Mutating a minibinder against a bacterial cytoplasmic protein

The target is a bacterial cytoplasmic protein, with the sequence: MKDHTHDFVEDYTGLVGYGLDRDTDEATVQFYLQKFSDDVCMRKILPRMEQKDLDTVFELISELLRKHFSEPEYHAVFLKDESHGS

The starting minibinder is: SEEYRKMLERRLHLAQAMIGFLKELKEKGDVDGAIADFFEKNPDLASPPIDDDLRLQVEVAGRFKSLKAGIDVQVGKLEKIEERHKEELKKV

In silico complex, binder last:
Amino acid sequence: MKDHTHDFVEDYTGLVGYGLDRDTDEATVQFYLQKFSDDVCMRKILPRMEQKDLDTVFELISELLRKHFSEPEYHAVFLKDESHGS
Amino acid sequence: SEEYRKMLERRLHLAQAMIGFLKELKEKGDVDGAIADFFEKNPDLASPPIDDDLRLQVEVAGRFKSLKAGIDVQVGKLEKIEERHKEELKKV
Repeated sequence: MKDHTHDFVEDYTGLVGYGLDRDTDEATVQFYLQKFSDDVCMRKILPRMEQKDLDTVFELISELLRKHFSEPEYHAVFLKDESHGS
Repeated sequence: SEEYRKMLERRLHLAQAMIGFLKELKEKGDVDGAIADFFEKNPDLASPPIDDDLRLQVEVAGRFKSLKAGIDVQVGKLEKIEERHKEELKKV
């Protein structure tokens, strides 16, 4: 069984539209991120990105992880390494 | 507050735009044609500066794999959001 799943984008049947209301904004962001992270999409887009594009994405992800997760949550939810780390 | 009122107006405007697009898509049956017709009928949404986010959003919504079975359901959900924002705007 894989440690990482993209069930939301496969199962979601609600609205997509950023700017509609808070709940739809959250669903839309999740929807876009799961589509964007598809291996075919990433394989195509990463070589086309400028260094500043990579910096922007990395810095955003890093900031959100620091801001919104405790250390144990980060290991349990993002790294999925509880058996090997902290 | 004025920031809250402006946010509600933006949310309302977006809901109305997406309702219009989905109705165009239901009638047209073709996503590319529906996008072209939508922006032709709403040139202020397509003019420079073009809202590239809106074009992306209608593209994603129109190609949503569950949409064909649920255009009327999706429009209904948007209409509930539209009505909620209209009601909140009456309070400010």

Nothing here was measured at the bench, and every structure and outcome is a computational prediction.

Round 1 makes the binder mutations Arg11→Thr in helix 1 and Gln57→Tyr in helix 3, and predicted affinity falls steeply. Arg11 had formed a salt bridge with target Asp25, and Gln57 a hydrogen bond to the backbone of target Tyr18. Threonine lacks arginine's reach and charge, and tyrosine is bulkier than glutamine. The mutant cannot be placed reliably, so either could be responsible. The starting design remains the current lead.

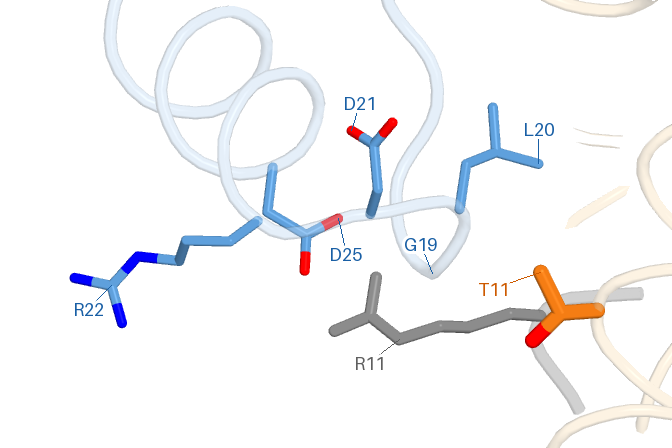
Arg11→Thr, old side chain in gray and new in orange, with target Gly19, Leu20, Asp21, Arg22 and Asp25 in blue. Only one of the repeated predictions is pictured each time, with dashes for its possible hydrogen bonds; the discussion ignores those that don't recur across predictions.

Round 2 pairs Glu24→Asp in helix 1 with Phe64→Thr in a loop, and predicted affinity increases. Position 24 makes no lasting contact either way, while threonine gives up Phe64's packing against target Tyr12 and Phe31. The binder shifts: its Asp53 replaces Gln57 at target Gly17 and Tyr18, and its Asp52 meets target Tyr32. This reseating may explain the gain, and the double mutant becomes the current lead.

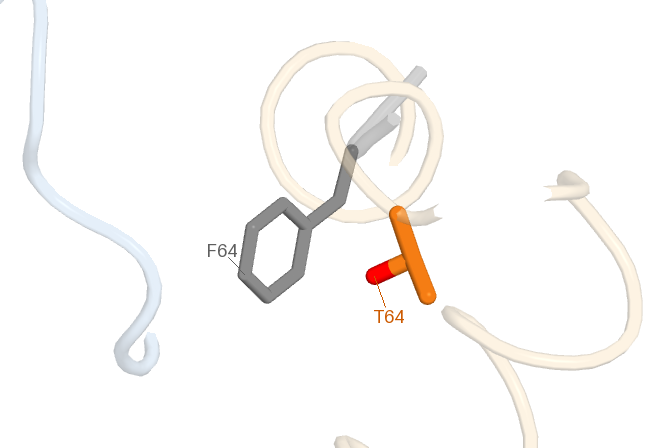
Phe64→Thr, with the old binder overlaid on the new pose.

Round 3 tries Gly20→Glu in helix 1, at a large predicted loss. Neither residue steadily touches the target, so the effect seems indirect. The pose moves, breaking binder Arg11's salt bridge and separating binder Met18 from target Leu20.

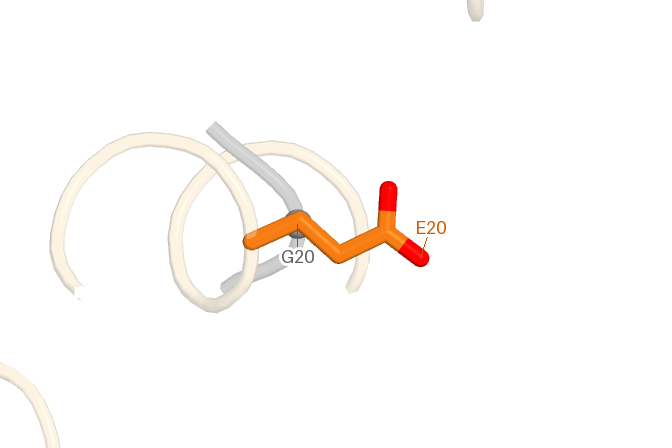
Gly20→Glu on the binder.

In round 4, Asp52→Trp in helix 3 and Arg84→Leu in helix 4 lower predicted affinity. Tryptophan rests against target Tyr32, as aspartate did. Leucine cannot keep Arg84's salt bridge to target Asp21, which is the likelier cost, though the mutations are not tested separately.

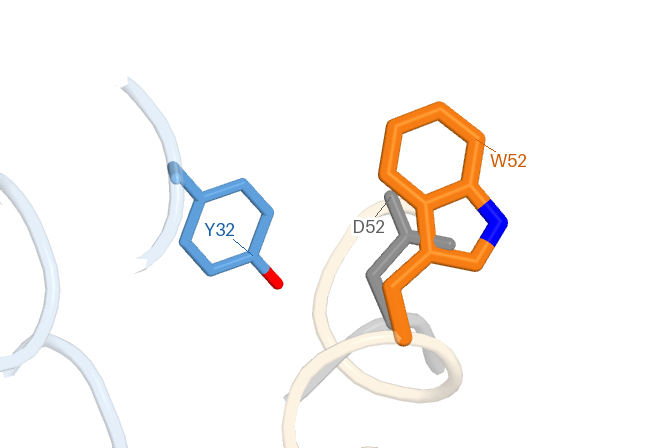
Asp52→Trp beside target Tyr32.

Round 5 makes the single mutation Thr64→Tyr, and predicted affinity rises. Where threonine had no stable contact, tyrosine packs against target Thr13 and hydrogen-bonds to its backbone. Binder Arg63 and Gln74 also gain bonds to the backbone of target Glu10 and Gly14, respectively. A ring tipped with a hydroxyl appears to suit this loop, offering both a packing surface and a polar partner. Tyr64 joins the current lead.

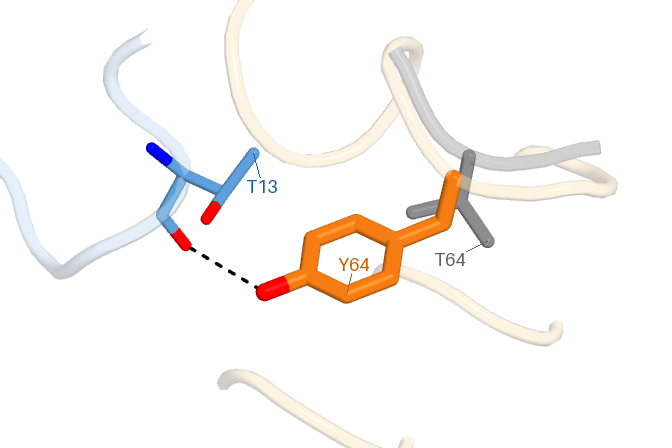
Thr64→Tyr beside target Thr13.

Round 6 combines Asp52→Val with Ile81→Asn in helix 4, and the design underperforms in silico. Valine still meets target Tyr32. Ile81 had packed against target Leu20 and Asp21, whereas asparagine hydrogen-bonds to them, and binder Arg11 loses its salt bridge. The new polar bonds may be poor compensation for hydrophobic cover over a leucine.

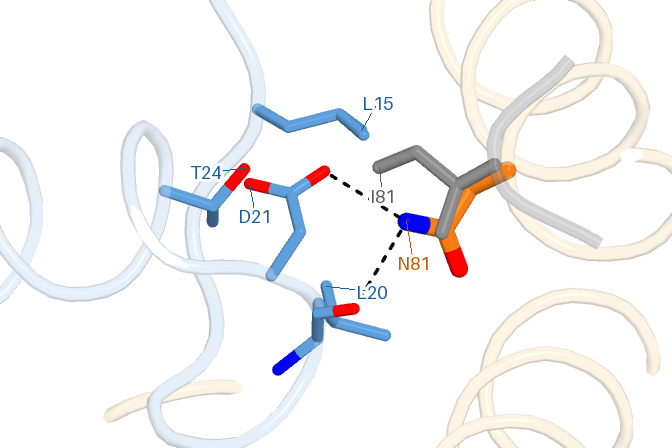
Ile81→Asn with target Leu15, Leu20, Asp21 and Thr24.

With Lys77→Leu in helix 4, round 7 gives much lower predicted affinity. Leucine keeps the packing against target Leu15 but cannot hydrogen-bond to the backbone of target Thr13. The binder also shifts, losing contacts from its Arg11, Met18 and Asp52. The missing bond or the shorter, branched side chain may unsettle this pose.

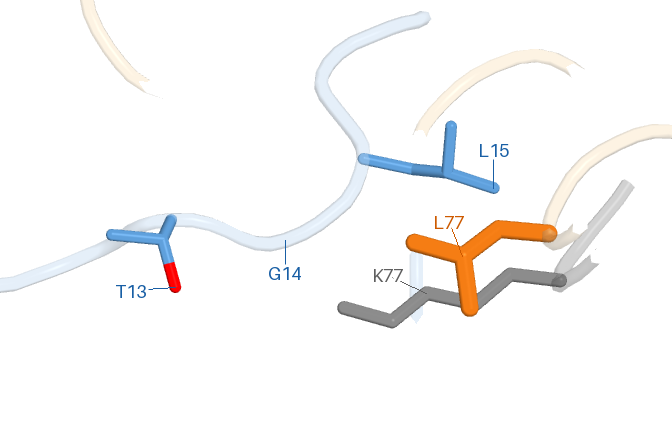
Lys77→Leu with target Thr13, Gly14 and Leu15.

Round 8 introduces Leu14→Met, Leu56→Trp, Gln57→Trp and Tyr64→Gln, and predicted affinity decreases sharply. Binder Leu14, in helix 1, had touched target Gly19 and Leu20, while binder Leu56, in helix 3, sat among target Val16, Phe31, Tyr32 and Lys35. Gln57 and Tyr64 had both bonded to the target's backbone. Adjacent tryptophans could overcrowd the interface, but no dependable pose emerges to show it.

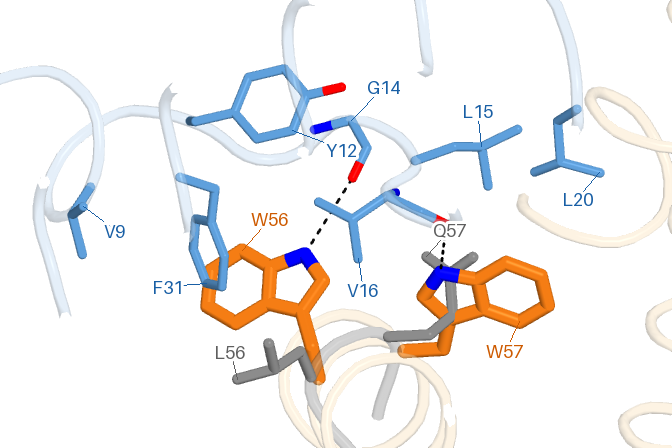
Leu56→Trp and Gln57→Trp amid target residues including Tyr12, Leu15, Val16 and Phe31.

Round 9 brings Arg11→Tyr, Leu14→Gln, Ala15→Val and Asp52→Tyr, for a predicted loss. Of arginine's contacts, Tyr11 keeps only the packing against target Gly19. Gln14 bonds to the backbone of target Tyr18 but leaves target Leu20, as does binder Met18. Val15 packs more fully against that leucine, and Tyr52 stays on target Tyr32. The added contacts apparently do not repay the lost salt bridge and packing.

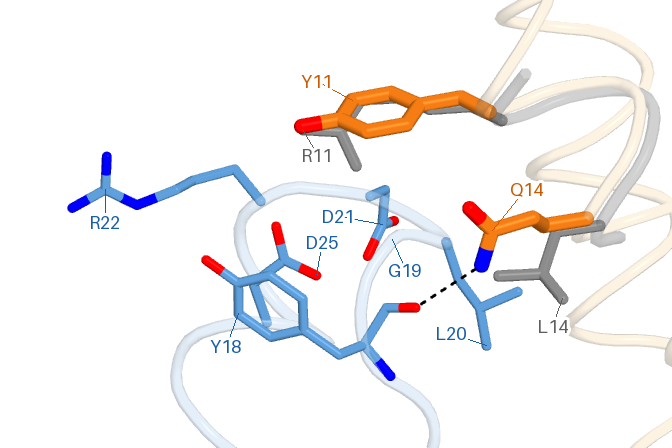
Arg11→Tyr and Leu14→Gln with target Tyr18 through Arg22 and Asp25.

Round 10 introduces Phe38→Met, Asp51→Leu, Ser66→Thr and Gln74→Leu, and the design outperforms the current lead in silico. Only position 74, in helix 4, consistently touches the target. Leucine trades a backbone hydrogen bond with target Gly14 for packing there, and stays against target Leu15. Binder Gln57 now bonds to that glycine, while binder Lys77 loses its bond to target Thr13. A hydrophobic neighbor plausibly suits target Leu15, but no mutation can be credited alone. All four are carried forward.

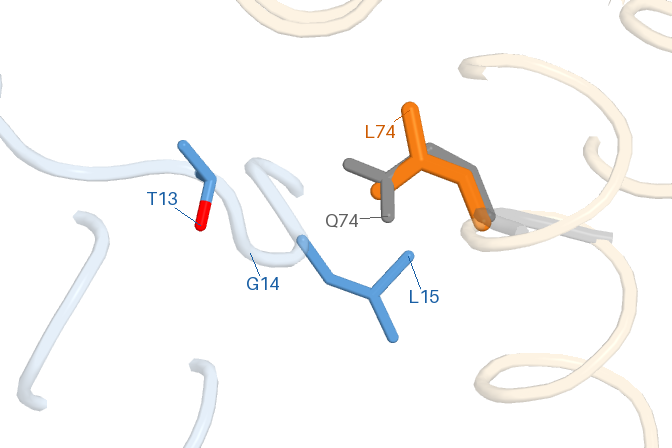
Gln74→Leu with target Thr13, Gly14 and Leu15.

In round 11, Met18→Lys, Pro49→Ile, Asp53→Glu and Gln57→Arg produce a large predicted loss. Lys18 still touches target Leu20 but brings a charge near it, and Ile49 loses proline's glancing contact with target Tyr32. Glu53 gives up aspartate's packing and hydrogen bonds with that tyrosine. Arg57 retains only the bond to the backbone of target Val16. Longer side chains may fit this polar network poorly, even when the charge is conserved.

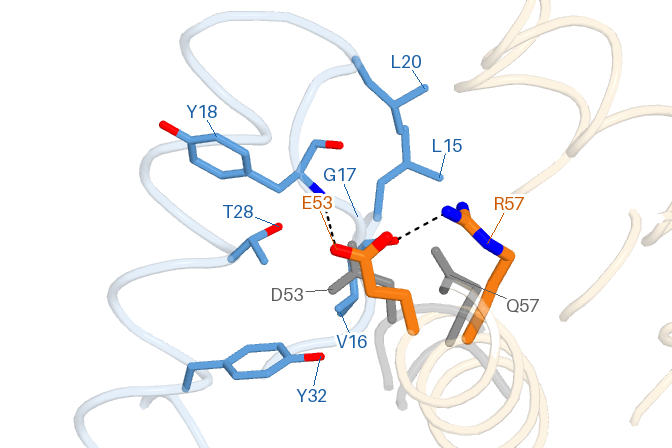
Asp53→Glu and Gln57→Arg near target residues including Val16, Gly17, Tyr18 and Tyr32.

Round 12 tests Asp53→Gln, Gln57→Met, Tyr64→Arg and Leu78→Phe, and predicted affinity is far lower. Gln53 loses target Tyr32, while Met57 and Arg64 merely graze the loop whose backbone their predecessors bonded to. Phe78, in helix 4, preserves packing against target Leu15 and Leu20. The lost hydrogen bonds, including one from binder Arg11 to target Gly19, are a likely cause.

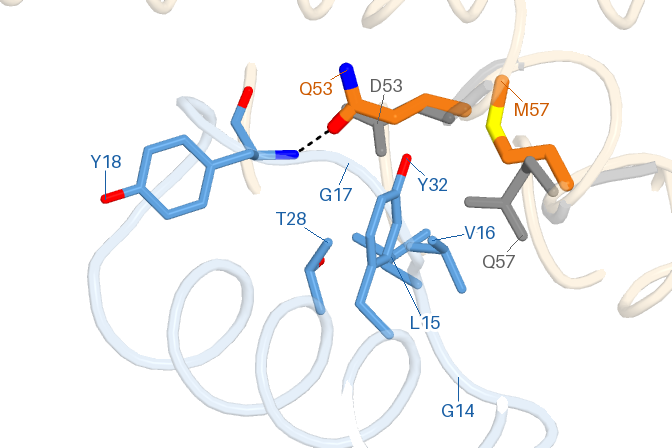
Asp53→Gln and Gln57→Met with target Gly14 through Tyr18, Thr28 and Tyr32.

Round 13 makes Gly33→Gln in helix 2, and predicted affinity is essentially unchanged. Neither residue engages the target, which probably explains the tolerance. The current lead keeps glycine.

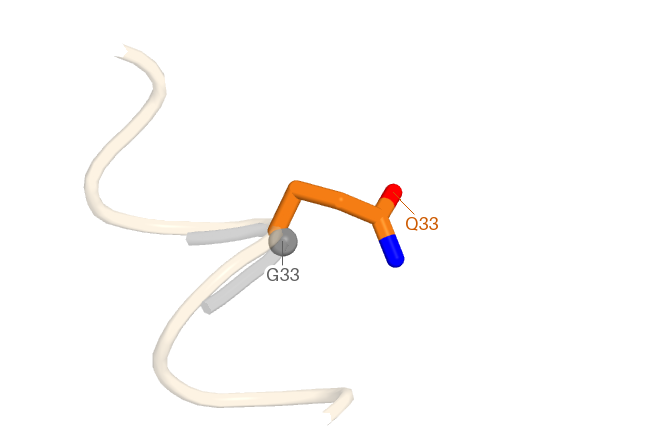
Gly33→Gln on the binder.

Round 14 tries Lys77→Met, and predicted affinity holds about level. Both side chains lie against target Gly14 and Leu15. Lysine's hydrogen bond is already absent from this lead, so another long, unbranched chain seems sufficient. Leucine was tested in an earlier background, so shape alone need not explain the contrast. Lysine is retained.

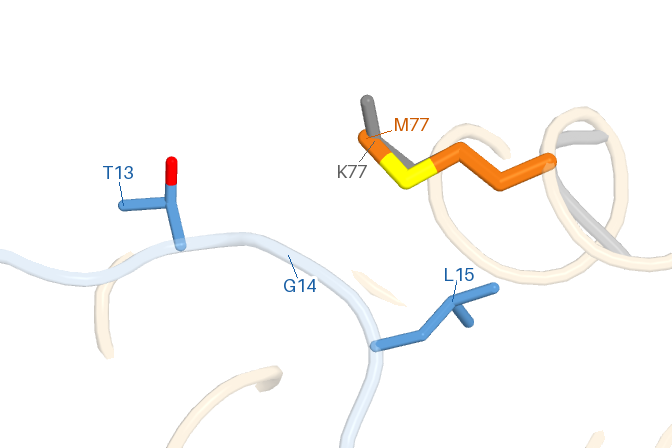
Lys77→Met with target Thr13, Gly14 and Leu15.

Round 15 pairs Arg11→Leu with Leu56→Lys, and predicted affinity falls heavily. Leu11 touches only target Gly19, without the salt bridge or backbone hydrogen bond. Lys56 loses target Val16 and places a positive charge near target Phe31, Tyr32 and Lys35. Removing a paired charge and adding one beside a like charge could each contribute.

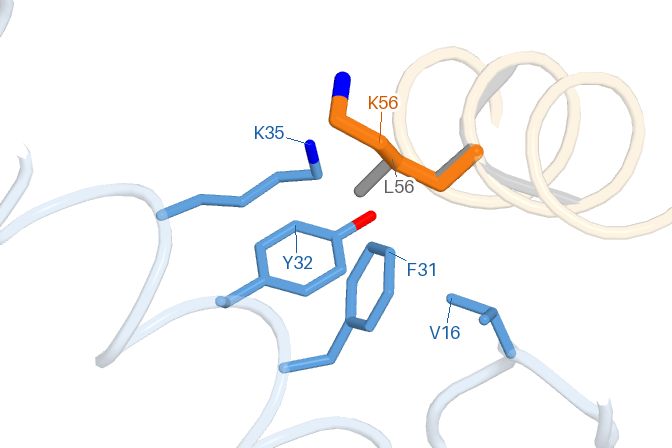
Leu56→Lys with target Val16, Phe31, Tyr32 and Lys35.

In round 16, a design with Met18→Trp, Gln57→Trp, Leu74→Phe and Lys77→Thr underperforms in silico. Trp18 maintains contact with target Leu20, while Phe74 and Thr77 keep target Leu15 but lose Gly14. Trp57 rests on target Val16 without glutamine's backbone hydrogen bonds, suggesting that bulk is a poor substitute for the amide.

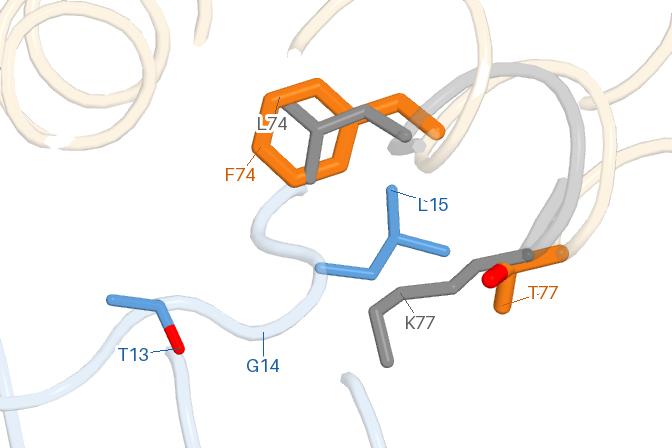
Leu74→Phe and Lys77→Thr with target Thr13, Gly14 and Leu15.

Round 17 combines Leu56→Met, Val60→Ala, Leu78→Ile and Arg84→Leu, and predicted affinity decreases. Met56 keeps leucine's partners, but the smaller Ala60 in helix 3 no longer reaches target Tyr12 and Phe31. Ile78 loses target Leu20, and Leu84 again forfeits the salt bridge to target Asp21. Thinner packing and the missing charge pair may share the cost.

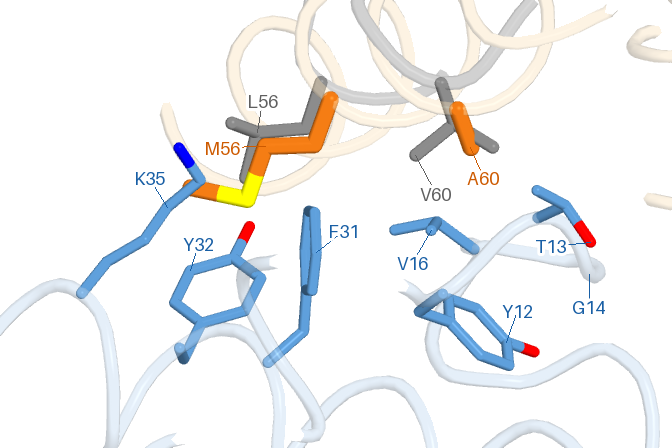
Leu56→Met and Val60→Ala near target residues including Tyr12, Thr13, Val16, Phe31 and Tyr32.

The best design overall is the one from round 10, with far higher predicted affinity than the start. It carries Glu24→Asp, Phe38→Met, Asp51→Leu, Phe64→Tyr, Ser66→Thr and Gln74→Leu, giving the sequence: SEEYRKMLERRLHLAQAMIGFLKDLKEKGDVDGAIADMFEKNPDLASPPILDDLRLQVEVAGRYKTLKAGIDVLVGKLEKIEERHKEELKKV

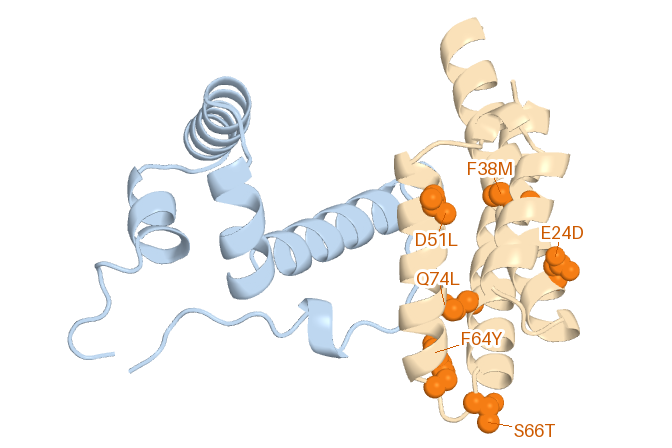
The final complex, with the target in pale blue, the binder in pale orange and the side chains that differ from the start as orange spheres.

Against this target, the predictions favor hydrophobic cover along the loop from Tyr12 to Asp21 and the nearby helix. Binder Leu14, Met18, Leu74, Leu78 and Ile81 together cover target Leu15 and Leu20, helped by lysine or methionine at binder position 77. Binder Leu56 and Val60 supply medium-sized aliphatic groups for the aromatic patch around target Phe31.

They also favor polar side chains of suitable reach. Binder Arg11 and Arg84 pair with target Asp25 and Asp21, respectively, while binder Asp53, Gln57 and Tyr64 hydrogen-bond to the loop's backbone. Only Tyr64 has its predicted gain isolated by a single mutation, so the other preferences are less certain. The predictions argue against removing those arginines, lengthening residue 53, replacing the amide at 57, shrinking residue 60, or putting charged and polar groups into the hydrophobic cover. They also disfavor leucine at binder position 77 and glutamate at binder position 20, both of which shift the modelled pose.